Scientist: The target is shikimate kinase from Latilactobacillus: MQLILIGFMGSGKTTIARKVAHHFKSEWIDLDKYIMREQQMTINEIFAIKGQSAFRQMEFEALAKLVQEDVVIATGGGVVDDAQTRYLLEQSGIPIFYLNGSYEAHWRRVSRNDRRPLVNQLGHDGLRELYHERRPKYYRLADYTIFFQHKTPNMMLTEIEGQLPRIQKKLAKRHA

The starting binder is a nanobody, numbered sequentially along its chain: EVQLVESGGGLVQAGGSLRLSCVASGINSNLKFAAWYRQPPGNERDWVATIVGSRTAYADSVKGRFTVSRDNAKNTLYLQMNSLEPEDTATYYCWDQYRKIWGQGTLVTVSS

Co-folded model of the target and the binder:
């Protein structure tokens, strides 16, 4: 199957991608890990050595290949920053689910589980600003928004499964 | 309803060049999100290049040698292949991501 998860950091995209793929007996990919494996570099090394613009191009190139594969994709939080990558995803014909929560819910998950460089670089206030900048881009791109607060991963999977037939029918009509 | 027809394949010497074309026909046959794939003899179909909007992406094995382009007036996708190697021998297919359709393919044979 083909399905794309978008959302701010701390939304659980990788966990949900894995559960969706297992349920539908499909493969799944974390886009950031895919890029790191292809480049033989960490995300931090890519930014330091090649720059942020190079990383956005790597995201675009990886997605150009992967949207043609039978795979569930958990994207990085920043894929929505590049207009051409948004256009690629919009025109892909693949269902896009936005995993959304309040900024505070995202911050709680990030601060507990994560030593991400962006957290250290921006701090709490900088991350809040980035959240609000990106949120409308996720919302406009997504075919369906799932609010993750007070839901288990199984509840989110059930919601995705319930929405898929309607979304797939709508995408087929648009791209016909 | 929309059909893709590749052409321009043939036999070429190593180091040579070839230009493939993919013409889209039918109602509303715009090639907005399109790609080239290739299937070497006895192997699986591999991604070669993609054009979407104004941006292109290439497989590492063809970067710097191949160029994908589009002529919107002719609804035609092109693949310019330079510095061809025997490993480029394959059937080349046009793919429309937006409509999820394949062309019939055109054979490219690169001799040493």

Where does it sit?

Colleague: On a mostly helical surface. Binder F33 lies against target V67, L88, Q91 and S92, CDR2 covers the area around target F60, and CDR3 reaches target Q2 and H175. All structures and binding effects here are computed, not measured.

Scientist: What does K100G do in CDR3?

Colleague: Predicted affinity falls sharply. The lysine hydrogen-bonds to target Q2, and with glycine no reliable pose emerges. Losing that bond or loosening the loop could be responsible.

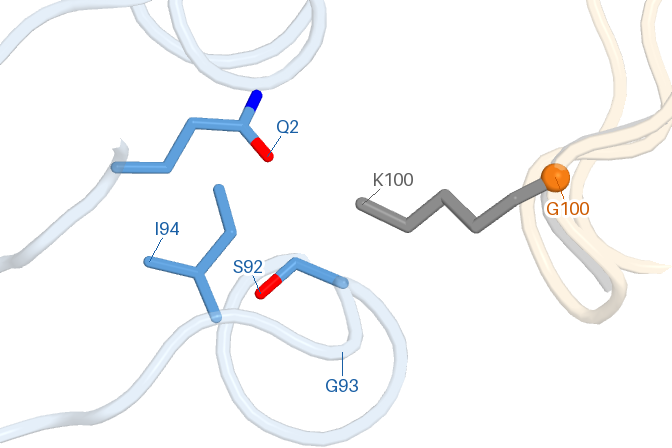
K100G near target Q2, S92 and I94, with the old side chain gray, the new one orange and target residues blue. Throughout, dashed lines are the polar contacts of just the one model drawn; a bond that most other predictions lack is treated as absent in the text.

Scientist: And F33N in CDR1?

Colleague: It is predicted to bind far more weakly, with no dependable pose. A small polar amide probably cannot replace the ring against target V67 and L88.

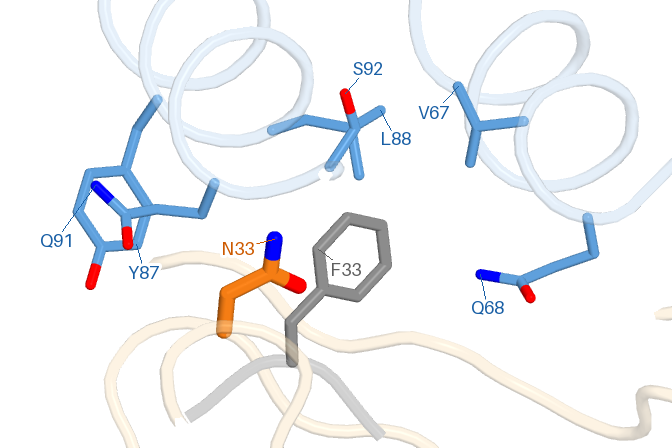
F33N with target V67, L88, Q91 and S92.

Scientist: How about T50D in CDR2?

Colleague: Predicted affinity decreases greatly, and placement is again uncertain. Threonine rests against target A64, whose methyl group offers nothing to offset a buried charge.

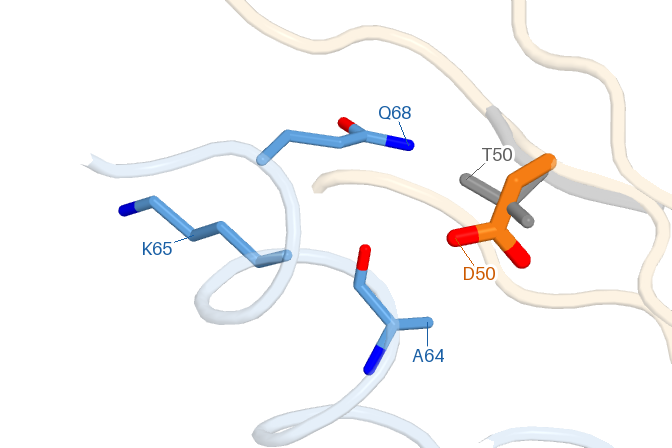
T50D with target A64, K65 and Q68.

Scientist: W95R, in CDR3?

Colleague: Predicted affinity rises, and this becomes the working design. Tryptophan lies against target Q68, whereas arginine makes no lasting contact. Binder W47 and Y98 gain target A64 and Q91, respectively, while binder F33 and Q97 lose some contacts. Removing the bulky ring may let the nanobody settle differently, but the contacts don't establish the cause.

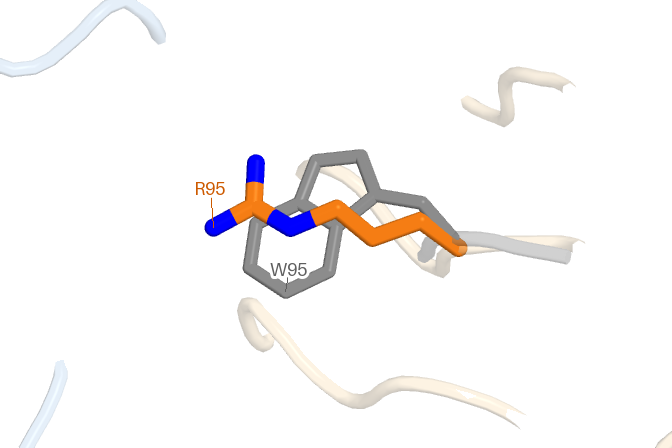
W95R, with no target residue near enough to draw.

Scientist: R99Q, in the same loop?

Colleague: Predicted affinity is essentially unchanged, so R99 stays. It only grazes target H175, and glutamine finds no stable partner, suggesting little is at stake here.

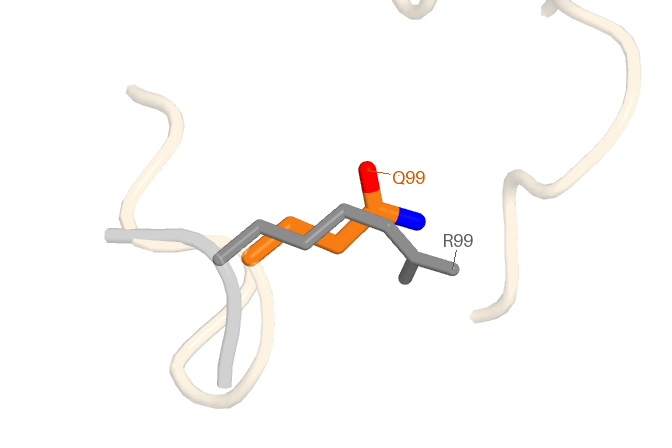
R99Q, with no target residue in drawing range.

Scientist: What about K100R?

Colleague: It is predicted to bind about as tightly, and K100 stays. In the working design lysine leans on target H175, as does arginine. Either long, positive side chain seems to serve.

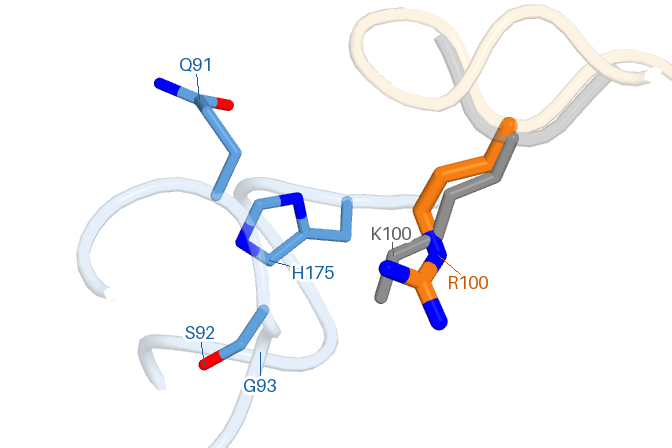
K100R with target Q91, S92 and H175.

Scientist: V52T, in CDR2?

Colleague: Predicted affinity is lower. Valine touches target F60, Q84 and Y87. Threonine keeps F60 and hydrogen-bonds to Q84 but loses Y87. Their shapes are similar, so a methyl probably suits these aromatic neighbors better than a hydroxyl.

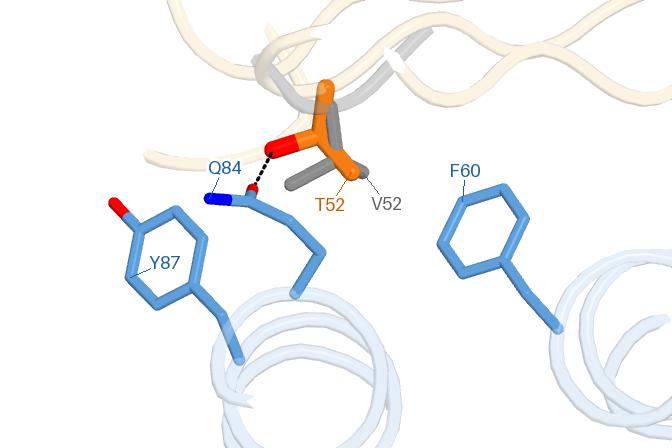
V52T with target F60, Q84 and Y87.

Scientist: And F33L?

Colleague: Predicted affinity falls a long way. Phenylalanine here contacts target Y87, L88 and Q91, and leucine reaches only the latter two. Being hydrophobic is apparently insufficient without the ring's breadth.

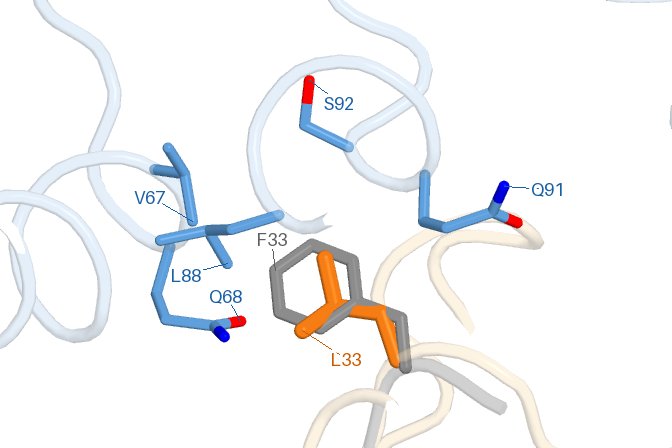
F33L with target V67, L88, Q91 and S92.

Scientist: What happens with K32F+T56I, in CDR1 and CDR2?

Colleague: Predicted affinity increases, and both join W95R in the working design. K32 has no persistent contact, while F32 lies against target Y87. Position 56 keeps its backbone hydrogen bond to target Q57, and binder S54 gains one to target Q84. The added aromatic contact is a plausible reason, but neither substitution is tested alone.

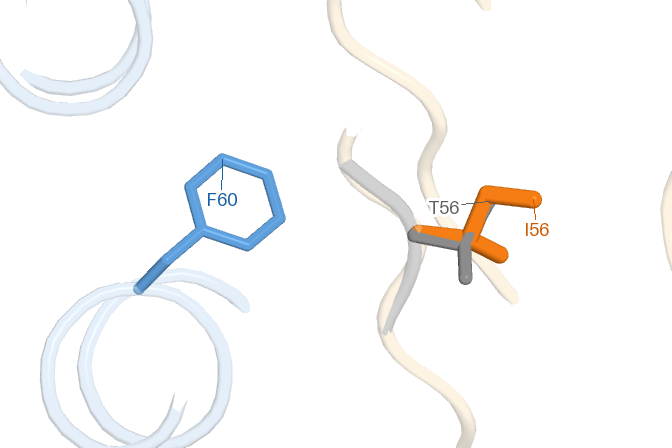
T56I with target F60.

Scientist: F33D?

Colleague: This variant is predicted to bind much more weakly and has no convincing pose. It trades the ring against target Y87, L88 and Q91 for a short carboxylate, probably costly to bury there.

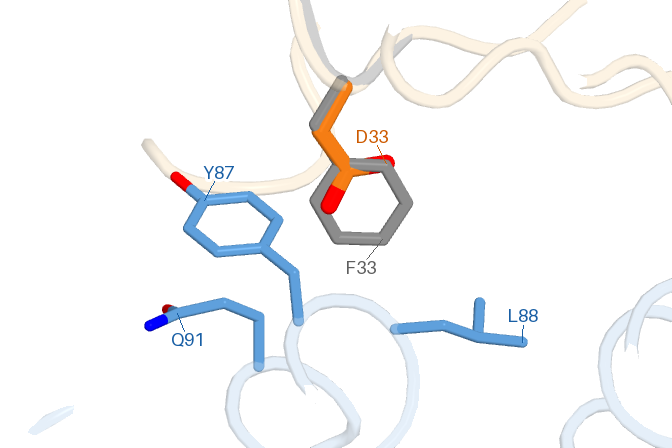
F33D with target Y87, L88 and Q91.

Scientist: Y98F, in CDR3?

Colleague: Predicted affinity holds roughly level, and Y98 stays. Both rings rest on target Q91, so the hydroxyl seems dispensable in this pose.

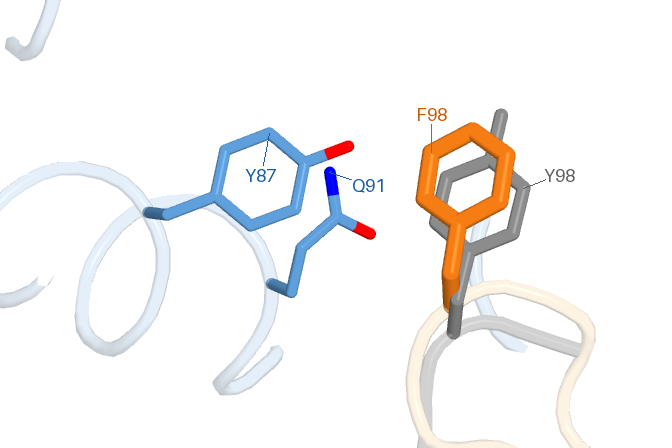
Y98F with target Y87 and Q91.

Scientist: How does G53T fare in CDR2?

Colleague: Predicted affinity is much lower. Glycine just brushes target Q84, while threonine presses against it. That added contact doesn't explain the loss, though a branched residue may strain a loop shaped around glycine.

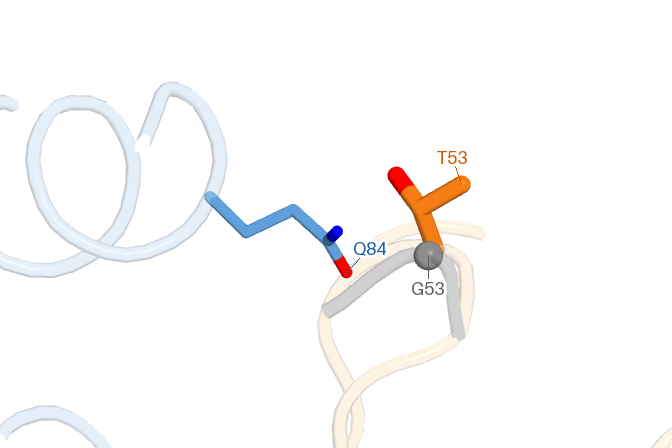
G53T with target Q84.

Scientist: And nearby R55T?

Colleague: Predicted affinity decreases steeply. Arginine forms a salt bridge with target D82 and hydrogen bonds with target Q57 and Q84. Threonine keeps only packing against target F60 and Q84, and the pose shifts. It presumably lacks the reach and charge for that network.

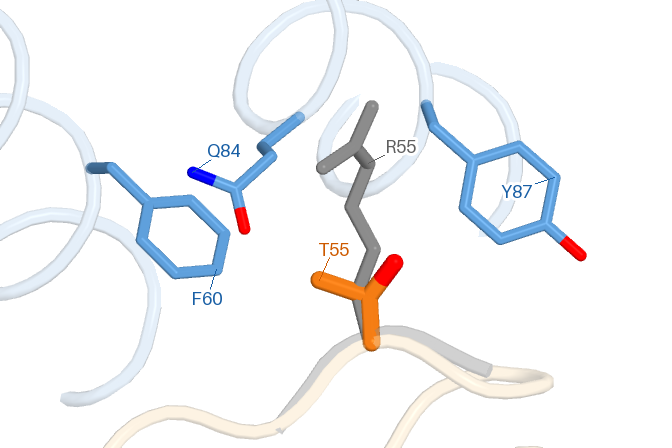
R55T with target F60, Q84 and Y87.

Scientist: What does V52T do now, with F32 and I56 present?

Colleague: Predicted affinity falls again. Threonine still gains a hydrogen bond to target Q84 and loses target Y87, and binder S54 also loses its bond to Q84. That reinforces the case for a nonpolar side chain.

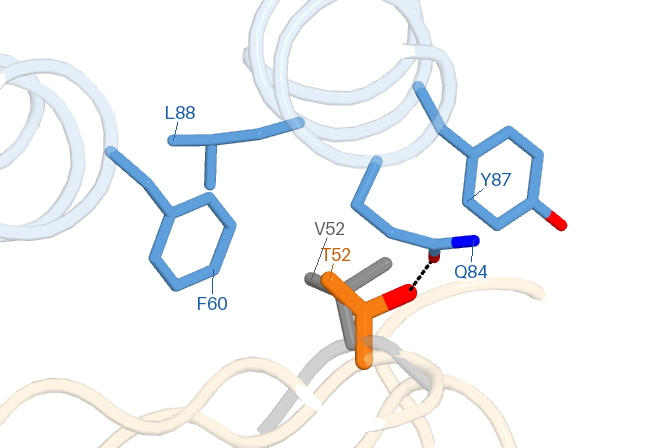
V52T with target F60, Q84, Y87 and L88.

Scientist: Q97K, in CDR3?

Colleague: It is predicted to bind more tightly and enters the working design. Glutamine by now has no stable contact. Lysine hydrogen-bonds to the backbone of target V67 and S92 and lies along target V67 and Q68. The pose shifts, with binder F33 regaining target V67 and S92 and binder F32 moving from target Y87 to Q91. Lysine's length and amino group likely suit those backbone carbonyls.

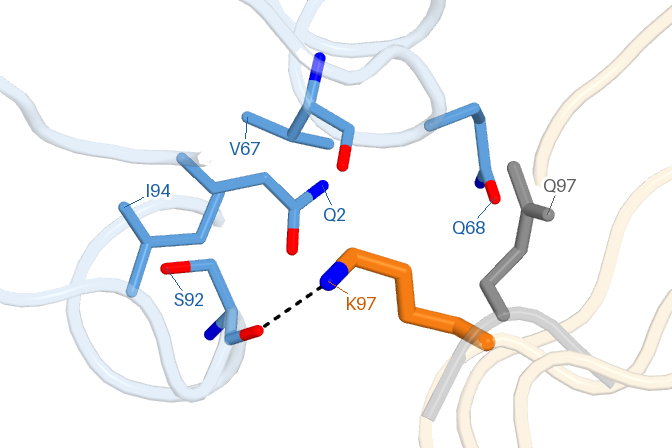
Q97K with target V67, Q68 and S92.

Scientist: What about T50V+K97S?

Colleague: Predicted affinity decreases substantially. Valine still touches target A64 but loses threonine's hydrogen bond to its backbone. Serine bonds to target Q68 in place of lysine's two backbone partners. Binder R55 regains its salt bridge with target D82, evidently without compensating. Either substitution, or both, could be responsible.

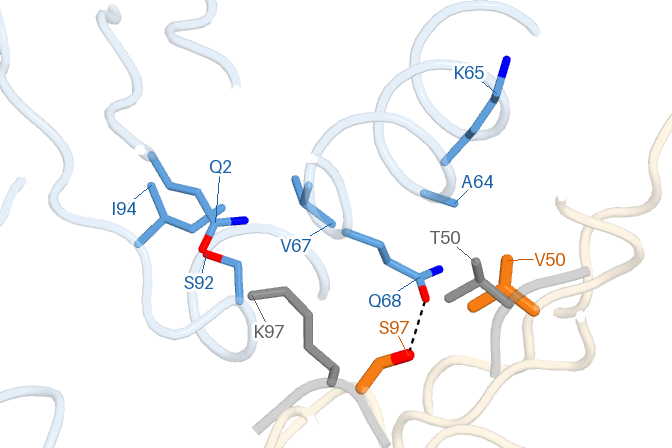
T50V+K97S with target A64, V67, Q68 and S92.

Scientist: And F33L+A35I, both in CDR1?

Colleague: Predicted affinity is far lower. Leucine keeps target Q91 and gains Y87 but loses V67, L88 and S92, and the pose moves. Isoleucine, like alanine, only skims target Q68. The earlier F33L result points toward the missing ring, though A35I's share is unknown.

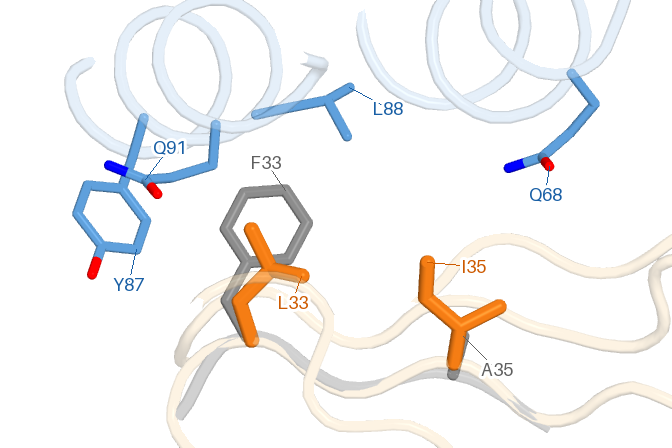
F33L+A35I with target Q68, Y87, L88 and Q91.

Scientist: Which design comes out best overall?

Colleague: The one carrying K32F+T56I+W95R+Q97K, with a confidently modelled interface and much higher predicted affinity than the start: EVQLVESGGGLVQAGGSLRLSCVASGINSNLFFAAWYRQPPGNERDWVATIVGSRIAYADSVKGRFTVSRDNAKNTLYLQMNSLEPEDTATYYCRDKYRKIWGQGTLVTVSS

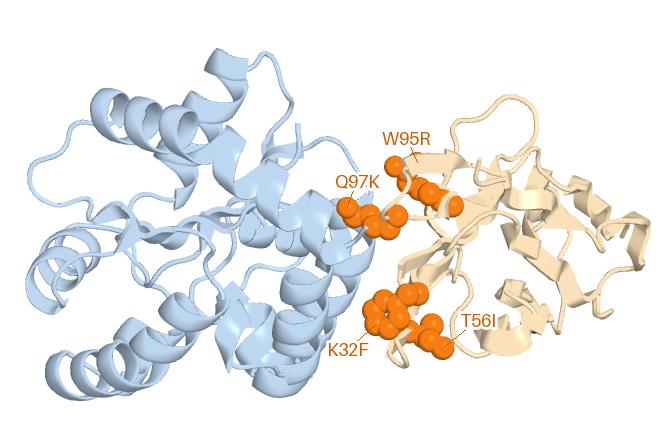
The whole final complex, target pale blue and binder pale orange, with side chains that differ from the start as orange spheres.

Scientist: So what does this target want from a binder?

Colleague: The predictions favor phenylalanine at binder position 33 against target V67, L88, Q91 and S92, nonpolar valine at 52 by target Y87, and lysine at 97 reaching the backbone of target V67 and S92. They favor keeping T50 against target A64, glycine at 53, arginine at 55 near target Q84, and a long positive residue at 100. Arginine beats tryptophan at 95 for unclear reasons, and F32 and I56 are supported only as a pair. Position 99 tolerates glutamine, and either ring serves at 98 before Q97K is added.

The modelled results argue against smaller side chains at 33, aspartate at 50, threonine at 52, 53 or 55, and glycine at 100. An extra contact or hydrogen bond is not, by itself, a reason to expect tighter binding.